Target, an HMA domain-containing protein from Cyanophyceae: MTVEIKVTSMVCQACANTVTKAIKSLDAEADIKINLETKIVNINGTPSETEIKEAIAAVGHTVD
Starting binder, a nanobody, numbered like the target in sequence along the chain shown: QVQLVESGGGLAQAGGSLRLSCAASGRTDSIAIMAWFRQPPGKEREFVAAGEWSAGSTYYADSVKGRFTISRDNAKNTVYLQMNSLKPEDTAVYYCAALLRASSSGSSRSLYWGQGTQVTVSS

This is the structural model for those sequences.
Amino acid sequence: MTVEIKVTSMVCQACANTVTKAIKSLDAEADIKINLETKIVNINGTPSETEIKEAIAAVGHTVD
Amino acid sequence: QVQLVESGGGLAQAGGSLRLSCAASGRTDSIAIMAWFRQPPGKEREFVAAGEWSAGSTYYADSVKGRFTISRDNAKNTVYLQMNSLKPEDTAVYYCAALLRASSSGSSRSLYWGQGTQVTVSS
Repeated sequence: MTVEIKVTSMVCQACANTVTKAIKSLDAEADIKINLETKIVNINGTPSETEIKEAIAAVGHTVD
Repeated sequence: QVQLVESGGGLAQAGGSLRLSCAASGRTDSIAIMAWFRQPPGKEREFVAAGEWSAGSTYYADSVKGRFTISRDNAKNTVYLQMNSLKPEDTAVYYCAALLRASSSGSSRSLYWGQGTQVTVSS
């Protein structure tokens, strides 16, 4: 399952690392690609879009 | 599927300390992340702290780093927020949240909230 989400609060590599860890807590084998210029996160794995958004919110980041 | 009960809120003076507890019950074996949020008077709910249930990684809002500590008691399915060096700006309703690992259905709700506990910090 491929999911694309914009994380508007993600402004630096440390933010990207935090978002990656949150998603990995749902699926350790997820393939995650992040573009800090666009703030777009692409996820290929088992979690749904809703689950990924909730995980990102749970660690303090804002999802569009 | 998961019930969260906050406790430990109350009145504190500036510079003081409080420890909040969040007891989880139900499907606690599925918890991935436990977090604390707060809603100050007249403001939107904001992130405070979070911890990964298994891996032990912790995350803090910049406004609380160095003052607040999230920890957990695995035997009790309880997460704590130790709040030190309290400021009047920390006054808020504090909410516990739990992120559960989702089912394969993909539409299941995975983020659960407690009812909140009031923390008031006076000068």

Every structure and every binding outcome below is a computed estimate, not a measurement, and would need experiments to confirm it.

### Round 1: positions 59 and 111

Q: How is binding affected by p.Tyr59Asn + p.Leu111Asp, made on the starting design?

A: Negatively, according to the prediction, so the starting design remains the parent. In the parent, binder Tyr59 in CDR2 lies against the target's Thr18, Lys21 and Val59. Binder Leu111 in CDR3 packs against target Glu54 and hydrogen-bonds to it through its backbone. The model finds no reliable placement for the variant, so its new contacts can't be read. A likely factor is charge: Asp111 puts a negative group where the target already has Glu54. The two substitutions come together, so neither can be blamed alone.

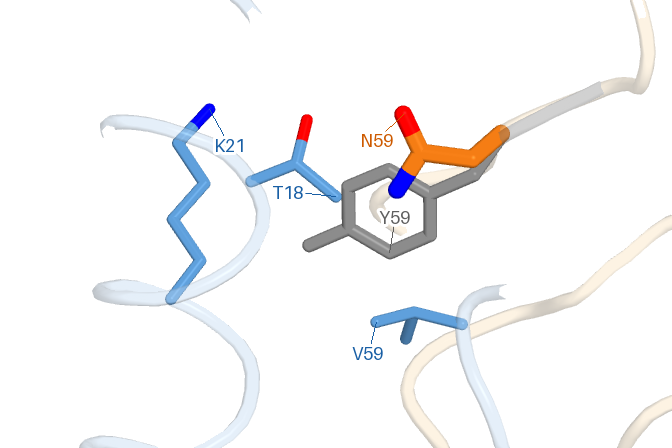
Close-up of p.Tyr59Asn laid onto the parent's pose, with the old side chain in gray, the new one in orange and target residues Thr18, Lys21 and Val59 in blue. Dashes in these pictures mark polar contacts in a single prediction; the description keeps to bonds found in a majority of the models.

### Round 2: positions 59, 102 and 109

Q: Choose one label for p.Tyr59Phe + p.Ala102Pro + p.Arg109Trp: beneficial, detrimental, or neutral.

A: Detrimental, by the model's estimate; the parent is unchanged. Tyr59 again gives up its contacts with target Thr18, Lys21 and Val59. In CDR3, binder Ala102 rests on target Glu51 and Arg109 only grazes target Glu54. None of the three replacements settles into a dependable pose. Trp109 swaps a positive charge for a bulky neutral ring near an acidic residue, which may hurt, but the round can't separate the three effects.

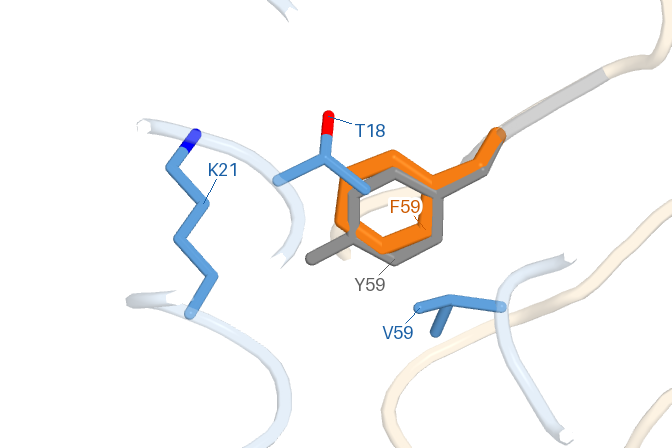
Close-up of p.Tyr59Phe laid onto the parent's pose, with target residues Thr18, Lys21 and Val59.

### Round 3: position 33

Q: If p.Ile33Tyr were made, would you call the result a stronger or weaker binder?

A: Stronger, and by a large predicted margin. The substitution is carried forward into a new parent. Binder Ile33, in CDR1, packs against target Ala22 and Ser25; Tyr33 keeps both and adds Val59. Nearby, binder Glu52 gains packing and a salt bridge with target Lys21, and binder Leu99 trades target Glu54 for Ala58. Binder Ala32 loses its packing on Ser25. This is a single change, so the gain belongs to it, probably because the larger aromatic side chain covers more of the target's surface.

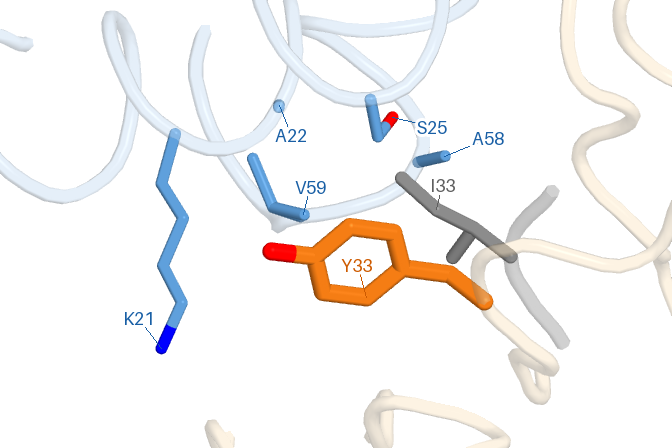
Close-up of p.Ile33Tyr, with target residues Lys21, Ala22, Ser25, Ala58 and Val59.

### Round 4: positions 32 and 111

Q: Where does the p.Ala32Met + p.Leu111Lys variant land relative to the parent?

A: Far below it, in the computed ranking, so the parent stays. Binder Ala32 in CDR1 has only a light touch on target Ser25. Leu111 does more, packing against target Glu54 and Ala58 while its backbone hydrogen-bonds to Glu54. The variant has no trustworthy pose. Lys111 might seem a good match for acidic Glu54, but it also places a charge beside nonpolar Ala58, which may outweigh that. Met32 could contribute to the loss too.

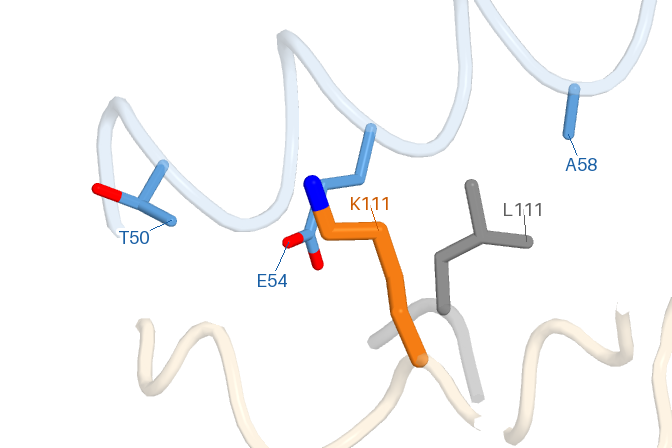
Close-up of p.Leu111Lys laid onto the parent's pose, with target residues Thr50, Glu54 and Ala58.

### Round 5: positions 109 and 111

Q: I'd be very thankful if you could tell me whether the p.Arg109Lys + p.Leu111Gln variant loses or gains affinity relative to the parent.

A: It loses affinity, heavily, in the prediction, and the parent is kept. Binder Arg109 now forms a salt bridge with target Glu54, next to Leu111's packing on Glu54 and Ala58. Neither replacement can be placed with confidence. Lys109 keeps the positive charge, so polar Gln111 in a greasy spot is the more natural suspect, though the pair isn't separated here.

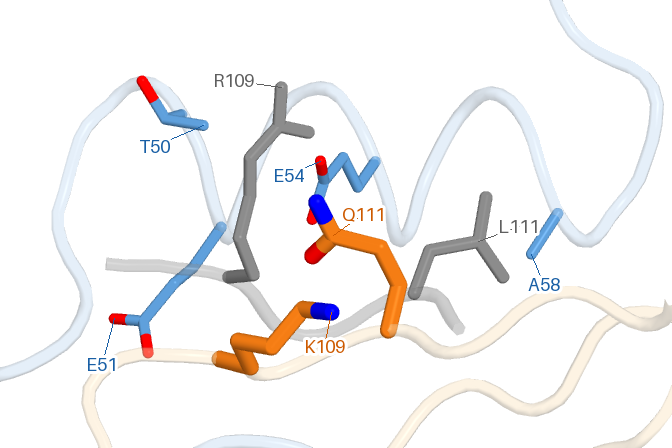
Close-up of p.Arg109Lys and p.Leu111Gln laid onto the parent's pose, with target residues Thr50, Glu51, Glu54 and Ala58.

### Round 6: positions 109 and 110

Q: Which better describes the p.Arg109His + p.Ser110Arg variant: a stronger binder than the parent, or a weaker one?

A: A stronger binder, the model predicts, and both substitutions are carried forward. In CDR3, His109 replaces Arg109's salt bridge to target Glu54 with a hydrogen bond and packing on the same residue. Ser110 had side-chain hydrogen bonds to Glu54 and to the backbone of Glu51. Arg110 gives these up for a salt bridge with Glu51 and packing on Leu26, while its backbone still bonds to Glu54. Some packing on target Ala58, by binder Phe37 and Leu111, is lost. A positive side chain facing acidic Glu51 plausibly helps, but the credit is shared.

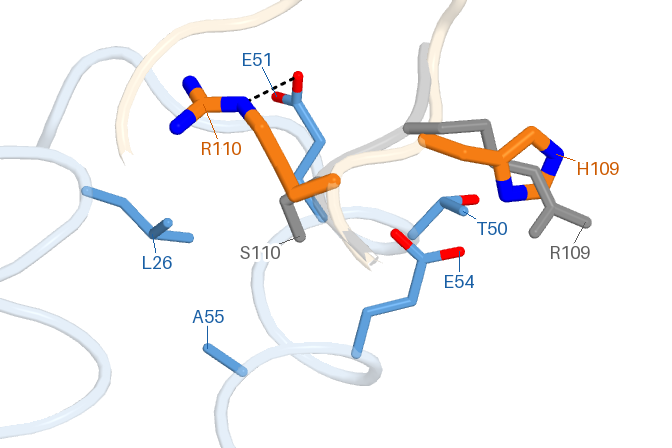
Close-up of p.Arg109His and p.Ser110Arg, with target residues Leu26, Thr50, Glu51, Glu54 and Ala55.

### Round 7: position 111

Q: How is binding affected by p.Leu111Ile?

A: Negatively, and severely, in the prediction; the parent stands. Leu111 packs on target Glu54 and bonds to it through its backbone, and the model can't place Ile111 with any certainty. This substitution is made alone, so the loss is its own. Both side chains are nonpolar and equal in size, which suggests that shape matters here: isoleucine branches closer to the backbone.

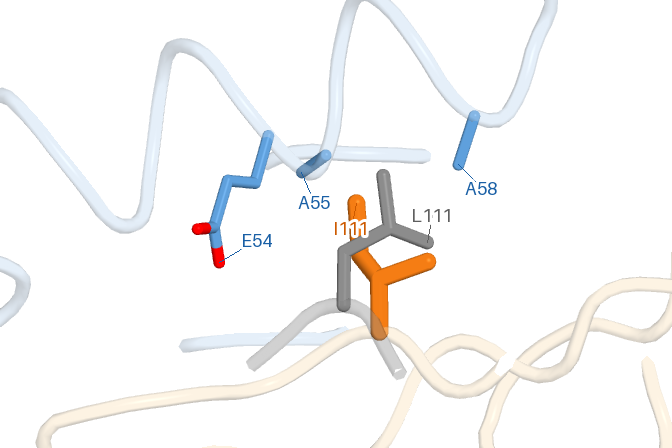
Close-up of p.Leu111Ile, with target residues Glu54, Ala55 and Ala58.

### Round 8: positions 52, 57 and 59

Q: Choose one label for p.Glu52Gly + p.Ser57Thr + p.Tyr59Phe: beneficial, detrimental, or neutral.

A: Detrimental, strongly so by computed rank, and the parent is unchanged. All three positions are in CDR2. Binder Glu52 holds target Lys21 by a salt bridge, Ser57 hydrogen-bonds to the same lysine, and Tyr59 packs on target Thr18. The variant yields no dependable pose. Gly52 has no side chain to answer the lysine's charge, a reasonable partial explanation, but the three changes remain entangled.

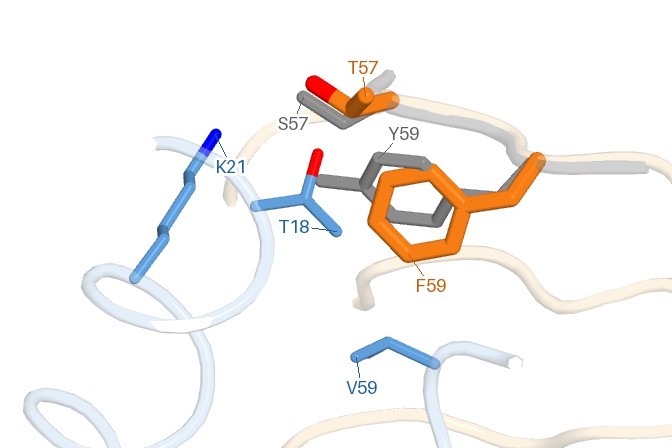
Close-up of p.Ser57Thr and p.Tyr59Phe laid onto the parent's pose, with target residues Thr18, Lys21 and Val59.

### Round 9: positions 54 and 110

Q: If p.Ser54Arg + p.Arg110Ser were made, would you call the result a stronger or weaker binder?

A: Neither; it is predicted to be comparable to before, and the parent is retained. Residue 54, in CDR2, has no steady contact with the target as serine or arginine. Ser110 loses Arg110's salt bridge with target Glu51 and its packing on Leu26, but regains side-chain hydrogen bonds to Glu54 and to the backbone of Glu51. Binder Phe37 and Leu111 pack on target Ala58 again, while Leu99 leaves Glu54. The hydrogen bonds may roughly offset the lost salt bridge.

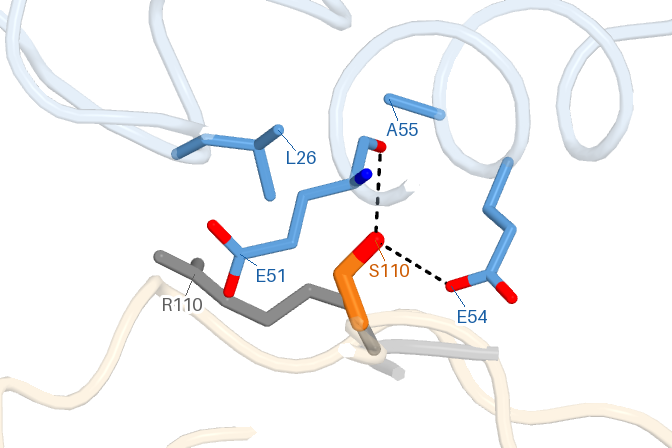
Close-up of p.Arg110Ser, with target residues Leu26, Glu51, Glu54 and Ala55.

### Round 10: positions 33, 55 and 110

Q: Where does the p.Tyr33Ile + p.Ala55Leu + p.Arg110Ser variant land relative to the parent?

A: Far below it, in the model's ranking; the parent stays. Ile33 still packs on target Ala22 and Val59, and residue 55 in CDR2 has no steady contact before or after. Ser110 now only skims target Glu54. Elsewhere, binder Glu52 loses its salt bridge with Lys21, Leu99 leaves Ala58, and His109 stops packing on Glu54. The smaller, non-aromatic side chain at 33 may support its surroundings less well, but Leu55 can't be cleared.

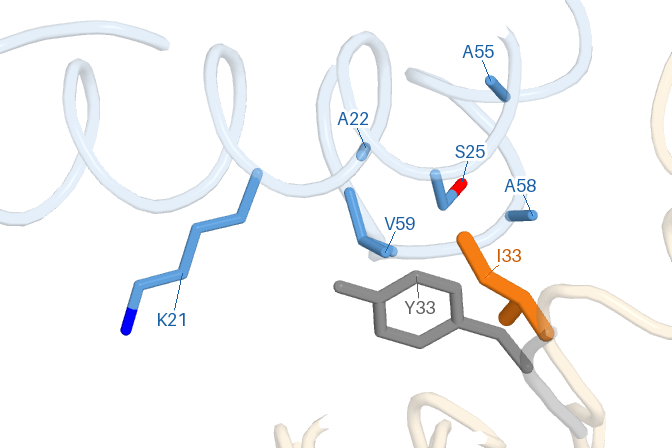
Close-up of p.Tyr33Ile, with target residues Lys21, Ala22, Ser25, Ala55, Ala58 and Val59.

### Round 11: positions 32, 100 and 111

Q: I'd be very thankful if you could tell me whether the p.Ala32Lys + p.Leu100Pro + p.Leu111Asn variant loses or gains affinity relative to the parent.

A: It loses affinity, by a wide predicted margin, and the parent is kept. Ala32 and Leu100 make only light contact, with target Ser25 and Leu26 respectively. Leu111 carries the firmer packing and backbone hydrogen bond at Glu54. No confident placement emerges for the new side chains. Polar Asn111 is a poor substitute for a nonpolar leucine, which may explain part of the loss.

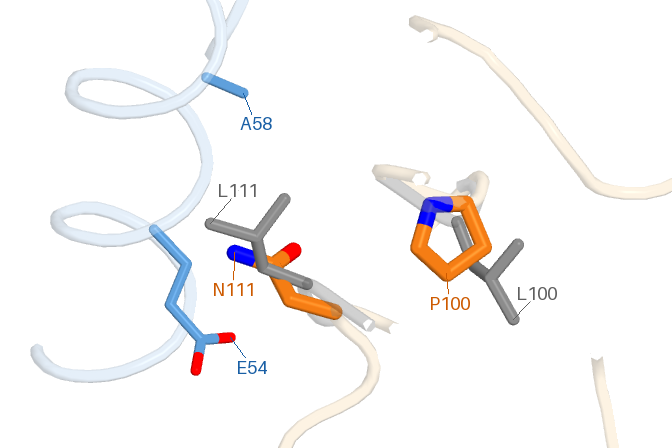
Close-up of p.Leu100Pro and p.Leu111Asn laid onto the parent's pose, with target residues Glu54 and Ala58.

### Round 12: positions 101, 110 and 111

Q: Which better describes the p.Arg101Gln + p.Arg110Lys + p.Leu111Ile variant: a stronger binder than the parent, or a weaker one?

A: A weaker one, by far, in the prediction; nothing is carried forward. Binder Arg101 brushes target Ser25 and Leu26, while Arg110 holds Glu51 by a salt bridge and packs on Leu26. The variant's pose is too uncertain to read. Lys110 preserves the positive charge, so charge loss there is not the explanation. Ile111 is a likely contributor, since the same substitution is strongly unfavorable alone in round 7.

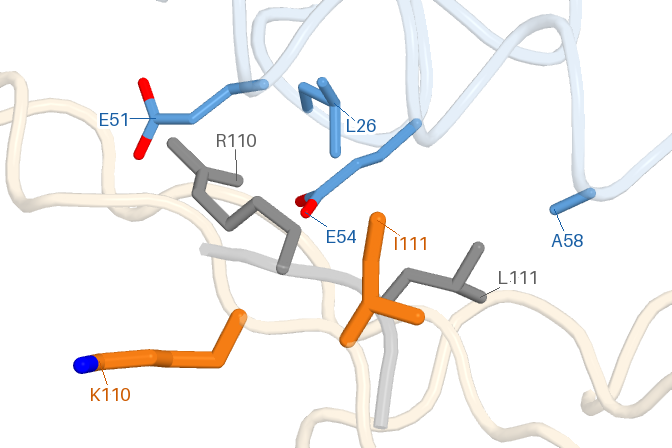
Close-up of p.Arg110Lys and p.Leu111Ile laid onto the parent's pose, with target residues Leu26, Glu51, Glu54 and Ala58.

### Round 13: positions 32, 33 and 59

Q: How is binding affected by p.Ala32Pro + p.Tyr33Lys + p.Tyr59Pro?

A: Negatively, with a large computed drop, so the parent remains. Tyr33 packs on target Ala22 and Val59, and Tyr59 on Thr18; Ala32 just reaches Ser25. The model can't position the variant reliably. Two aromatic side chains disappear at once, and Lys33 sets a charge against nonpolar Ala22 and Val59, a plausible cost. The share of each change is unknown.

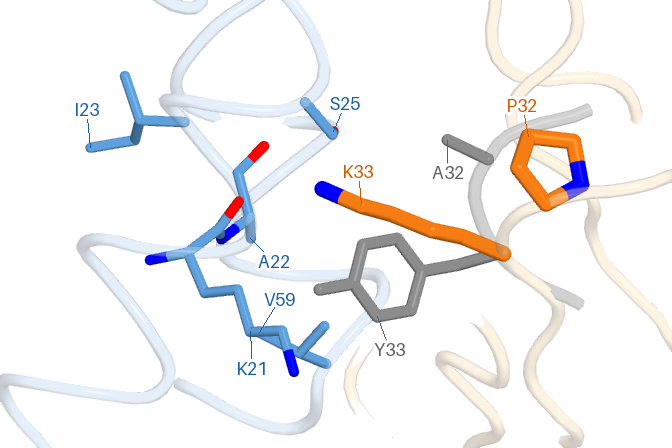
Close-up of p.Ala32Pro and p.Tyr33Lys laid onto the parent's pose, with target residues Lys21, Ala22, Ile23, Ser25 and Val59.

### Round 14: positions 35 and 110

Q: Choose one label for p.Ala35Trp + p.Arg110His: beneficial, detrimental, or neutral.

A: Detrimental, and markedly so, the model estimates; the parent is unchanged. Binder Ala35, in CDR1, sits lightly near target Ala58, and Arg110 bridges to Glu51. The variant has no pose worth trusting. Tryptophan is far larger than alanine and may simply not fit, though losing Arg110 could matter as well.

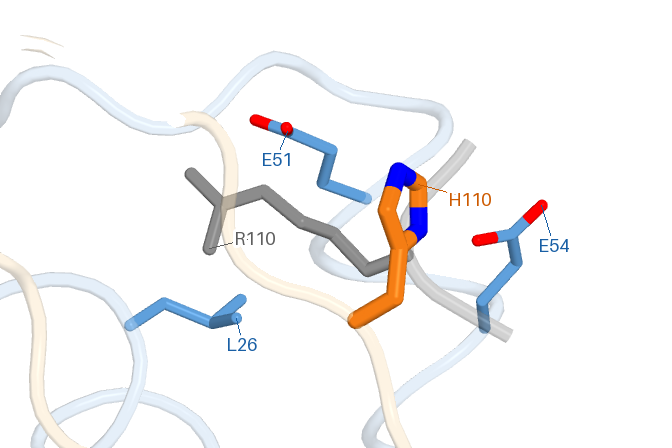
Close-up of p.Arg110His, with target residues Leu26, Glu51 and Glu54.

### Round 15: positions 59, 99 and 100

Q: If p.Tyr59Gly + p.Leu99Val + p.Leu100Ser were made, would you call the result a stronger or weaker binder?

A: Weaker, to a large degree, by prediction, and the parent holds. Binder Leu99 packs on target Leu26, Glu54, Ala55 and Ala58, Tyr59 packs on Thr18, and Leu100 hardly meets Leu26. The new contacts can't be determined. All three side chains shrink, which probably costs nonpolar coverage, but the round doesn't say which loss matters most.

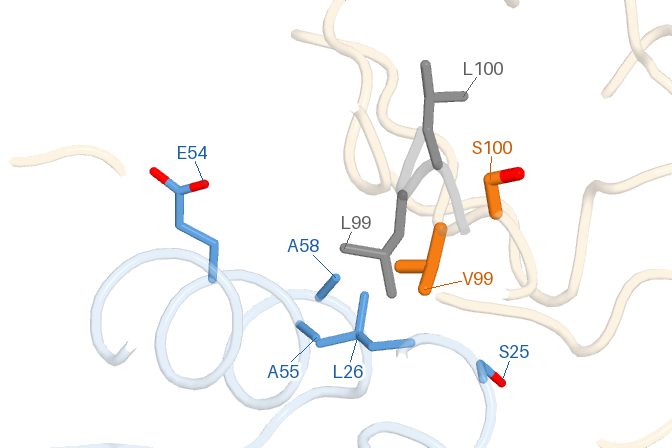
Close-up of p.Leu99Val and p.Leu100Ser, with target residues Ser25, Leu26, Glu54, Ala55 and Ala58.

### Round 16: positions 102, 108 and 110

Q: Where does the p.Ala102Pro + p.Ser108Lys + p.Arg110Ser variant land relative to the parent?

A: Above it, the model predicts, and all three CDR3 substitutions are carried forward. Pro102 packs on target Leu26, where Ala102 had no steady contact. Lys108, like Ser108, makes only glancing contacts, around target Ser48, Thr50 and Glu51. Ser110 gives up the salt bridge to Glu51 but packs on Leu26 and Glu51, with side-chain hydrogen bonds to Glu54 and the backbone of Glu51. Leu111 regains Ala58, while Leu99 leaves Glu54. Nonpolar Pro102 meeting nonpolar Leu26 may help, but the gain belongs to the trio.

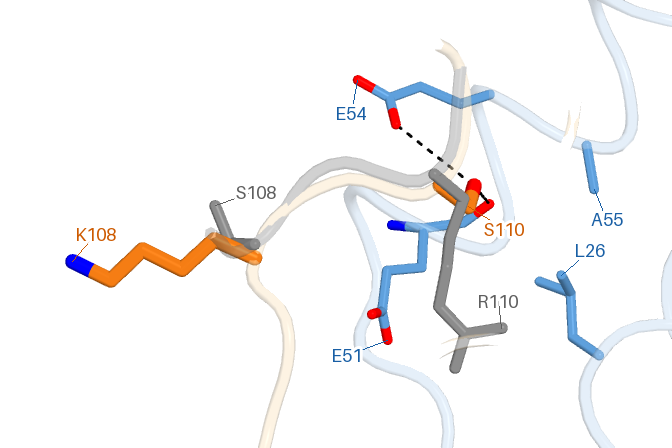
Close-up of p.Ser108Lys and p.Arg110Ser, with target residues Leu26, Glu51, Glu54 and Ala55.

### Round 17: position 100

Q: I'd be very thankful if you could tell me whether the p.Leu100Gly variant loses or gains affinity relative to the parent.

A: It loses affinity, sharply, in the prediction; the parent stays. The change is made alone, yet Leu100 has only a faint contact with target Leu26, so the contacts don't explain the size of the drop. Glycine is much more flexible, and CDR3 may hold its shape less well with it. The variant's own pose is unresolved.

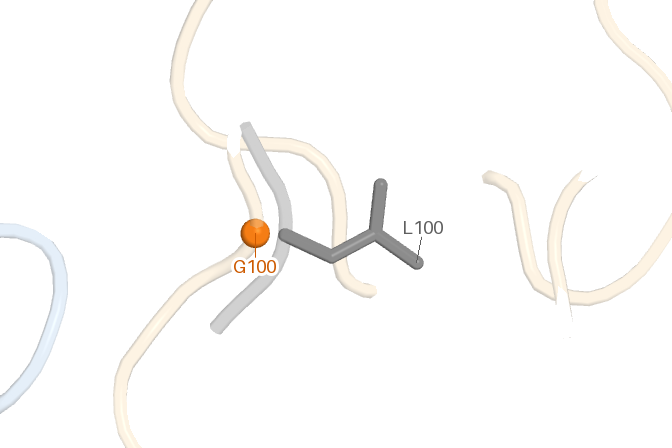
Close-up of p.Leu100Gly laid onto the parent's pose, with no target residue close enough to be drawn.

### Round 18: positions 59, 99 and 101

Q: Which better describes the p.Tyr59Trp + p.Leu99Pro + p.Arg101Asn variant: a stronger binder than the parent, or a weaker one?

A: A weaker one, with a large predicted deficit, so the parent is kept. Tyr59 packs on target Thr18 and Val59, Leu99 on Leu26, Ala55 and Ala58, and Arg101 lies loosely by Ser25 and Leu26. No replacement is placed convincingly. Trp59 remains aromatic, but Pro99 loses leucine's longer nonpolar reach, a possible cause that this combination can't isolate.

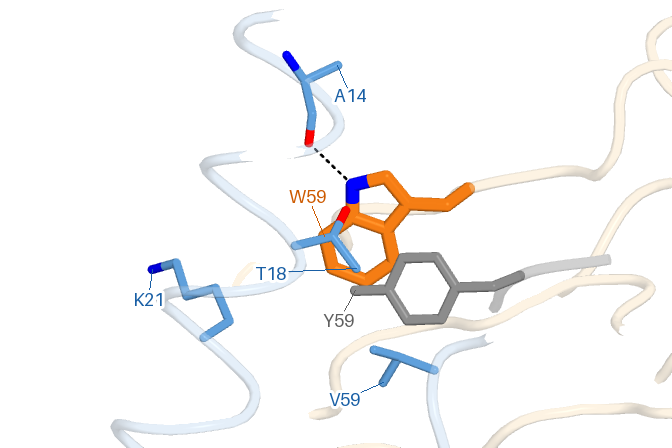
Close-up of p.Tyr59Trp, with target residues Ala14, Thr18, Lys21 and Val59.

### Round 19: positions 55 and 57

Q: How is binding affected by p.Ala55Gly + p.Ser57Asp?

A: It isn't, really, as far as the prediction can tell, and the parent is retained. Residue 55 has no steady target contact either way. Asp57 exchanges Ser57's hydrogen bond with target Lys21 for a salt bridge. Binder Glu52 already pairs with that lysine, so a second negative charge may add little.

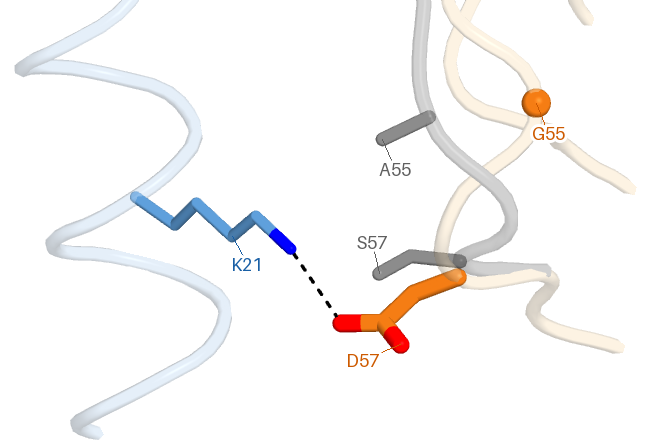
Close-up of p.Ala55Gly and p.Ser57Asp, with target residue Lys21.

### The best design

The overall best is the round 16 design, predicted to bind far better than the start. It differs by p.Ile33Tyr + p.Ala102Pro + p.Ser108Lys + p.Arg109His; position 110 has returned to serine.

Final sequence: QVQLVESGGGLAQAGGSLRLSCAASGRTDSIAYMAWFRQPPGKEREFVAAGEWSAGSTYYADSVKGRFTISRDNAKNTVYLQMNSLKPEDTAVYYCAALLRPSSSGSKHSLYWGQGTQVTVSS

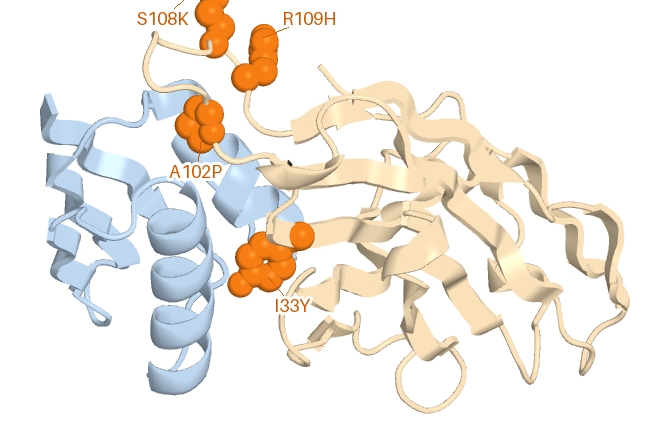
The whole final complex, with the target in pale blue, the binder in pale orange and the side chains that differ from the start as orange spheres.

### What this target wants from a binder

The predictions favor a nonpolar core ringed by polar contacts. Tyrosine at binder position 33 is the clearest gain, covering target Ala22 and Val59. Leucine at 111 is the strictest requirement: even isoleucine alone is strongly unfavorable, and every polar or charged replacement appears in a losing combination. Leucine at 100 also looks worth keeping, for reasons the contacts don't show. Leu99 and Tyr59 seem best left alone, though their replacements were only tested in company.

Around that core, target Lys21 suits a negative or hydrogen-bonding partner, supplied by Glu52 and Ser57; aspartate at 57 appears equally acceptable. Target Glu51 and Glu54 suit hydrogen bonds from His109 and Ser110. Arginine at 110 also works in some settings, while lysine and histidine there appear only in losing combinations. Proline at 102 looks useful against target Leu26 in the final setting, but it also appears in a losing trio, so its value may depend on its neighbors.

The predictions advise against polar or charged side chains at 111, lysine at 33, and disturbing several contact positions at once.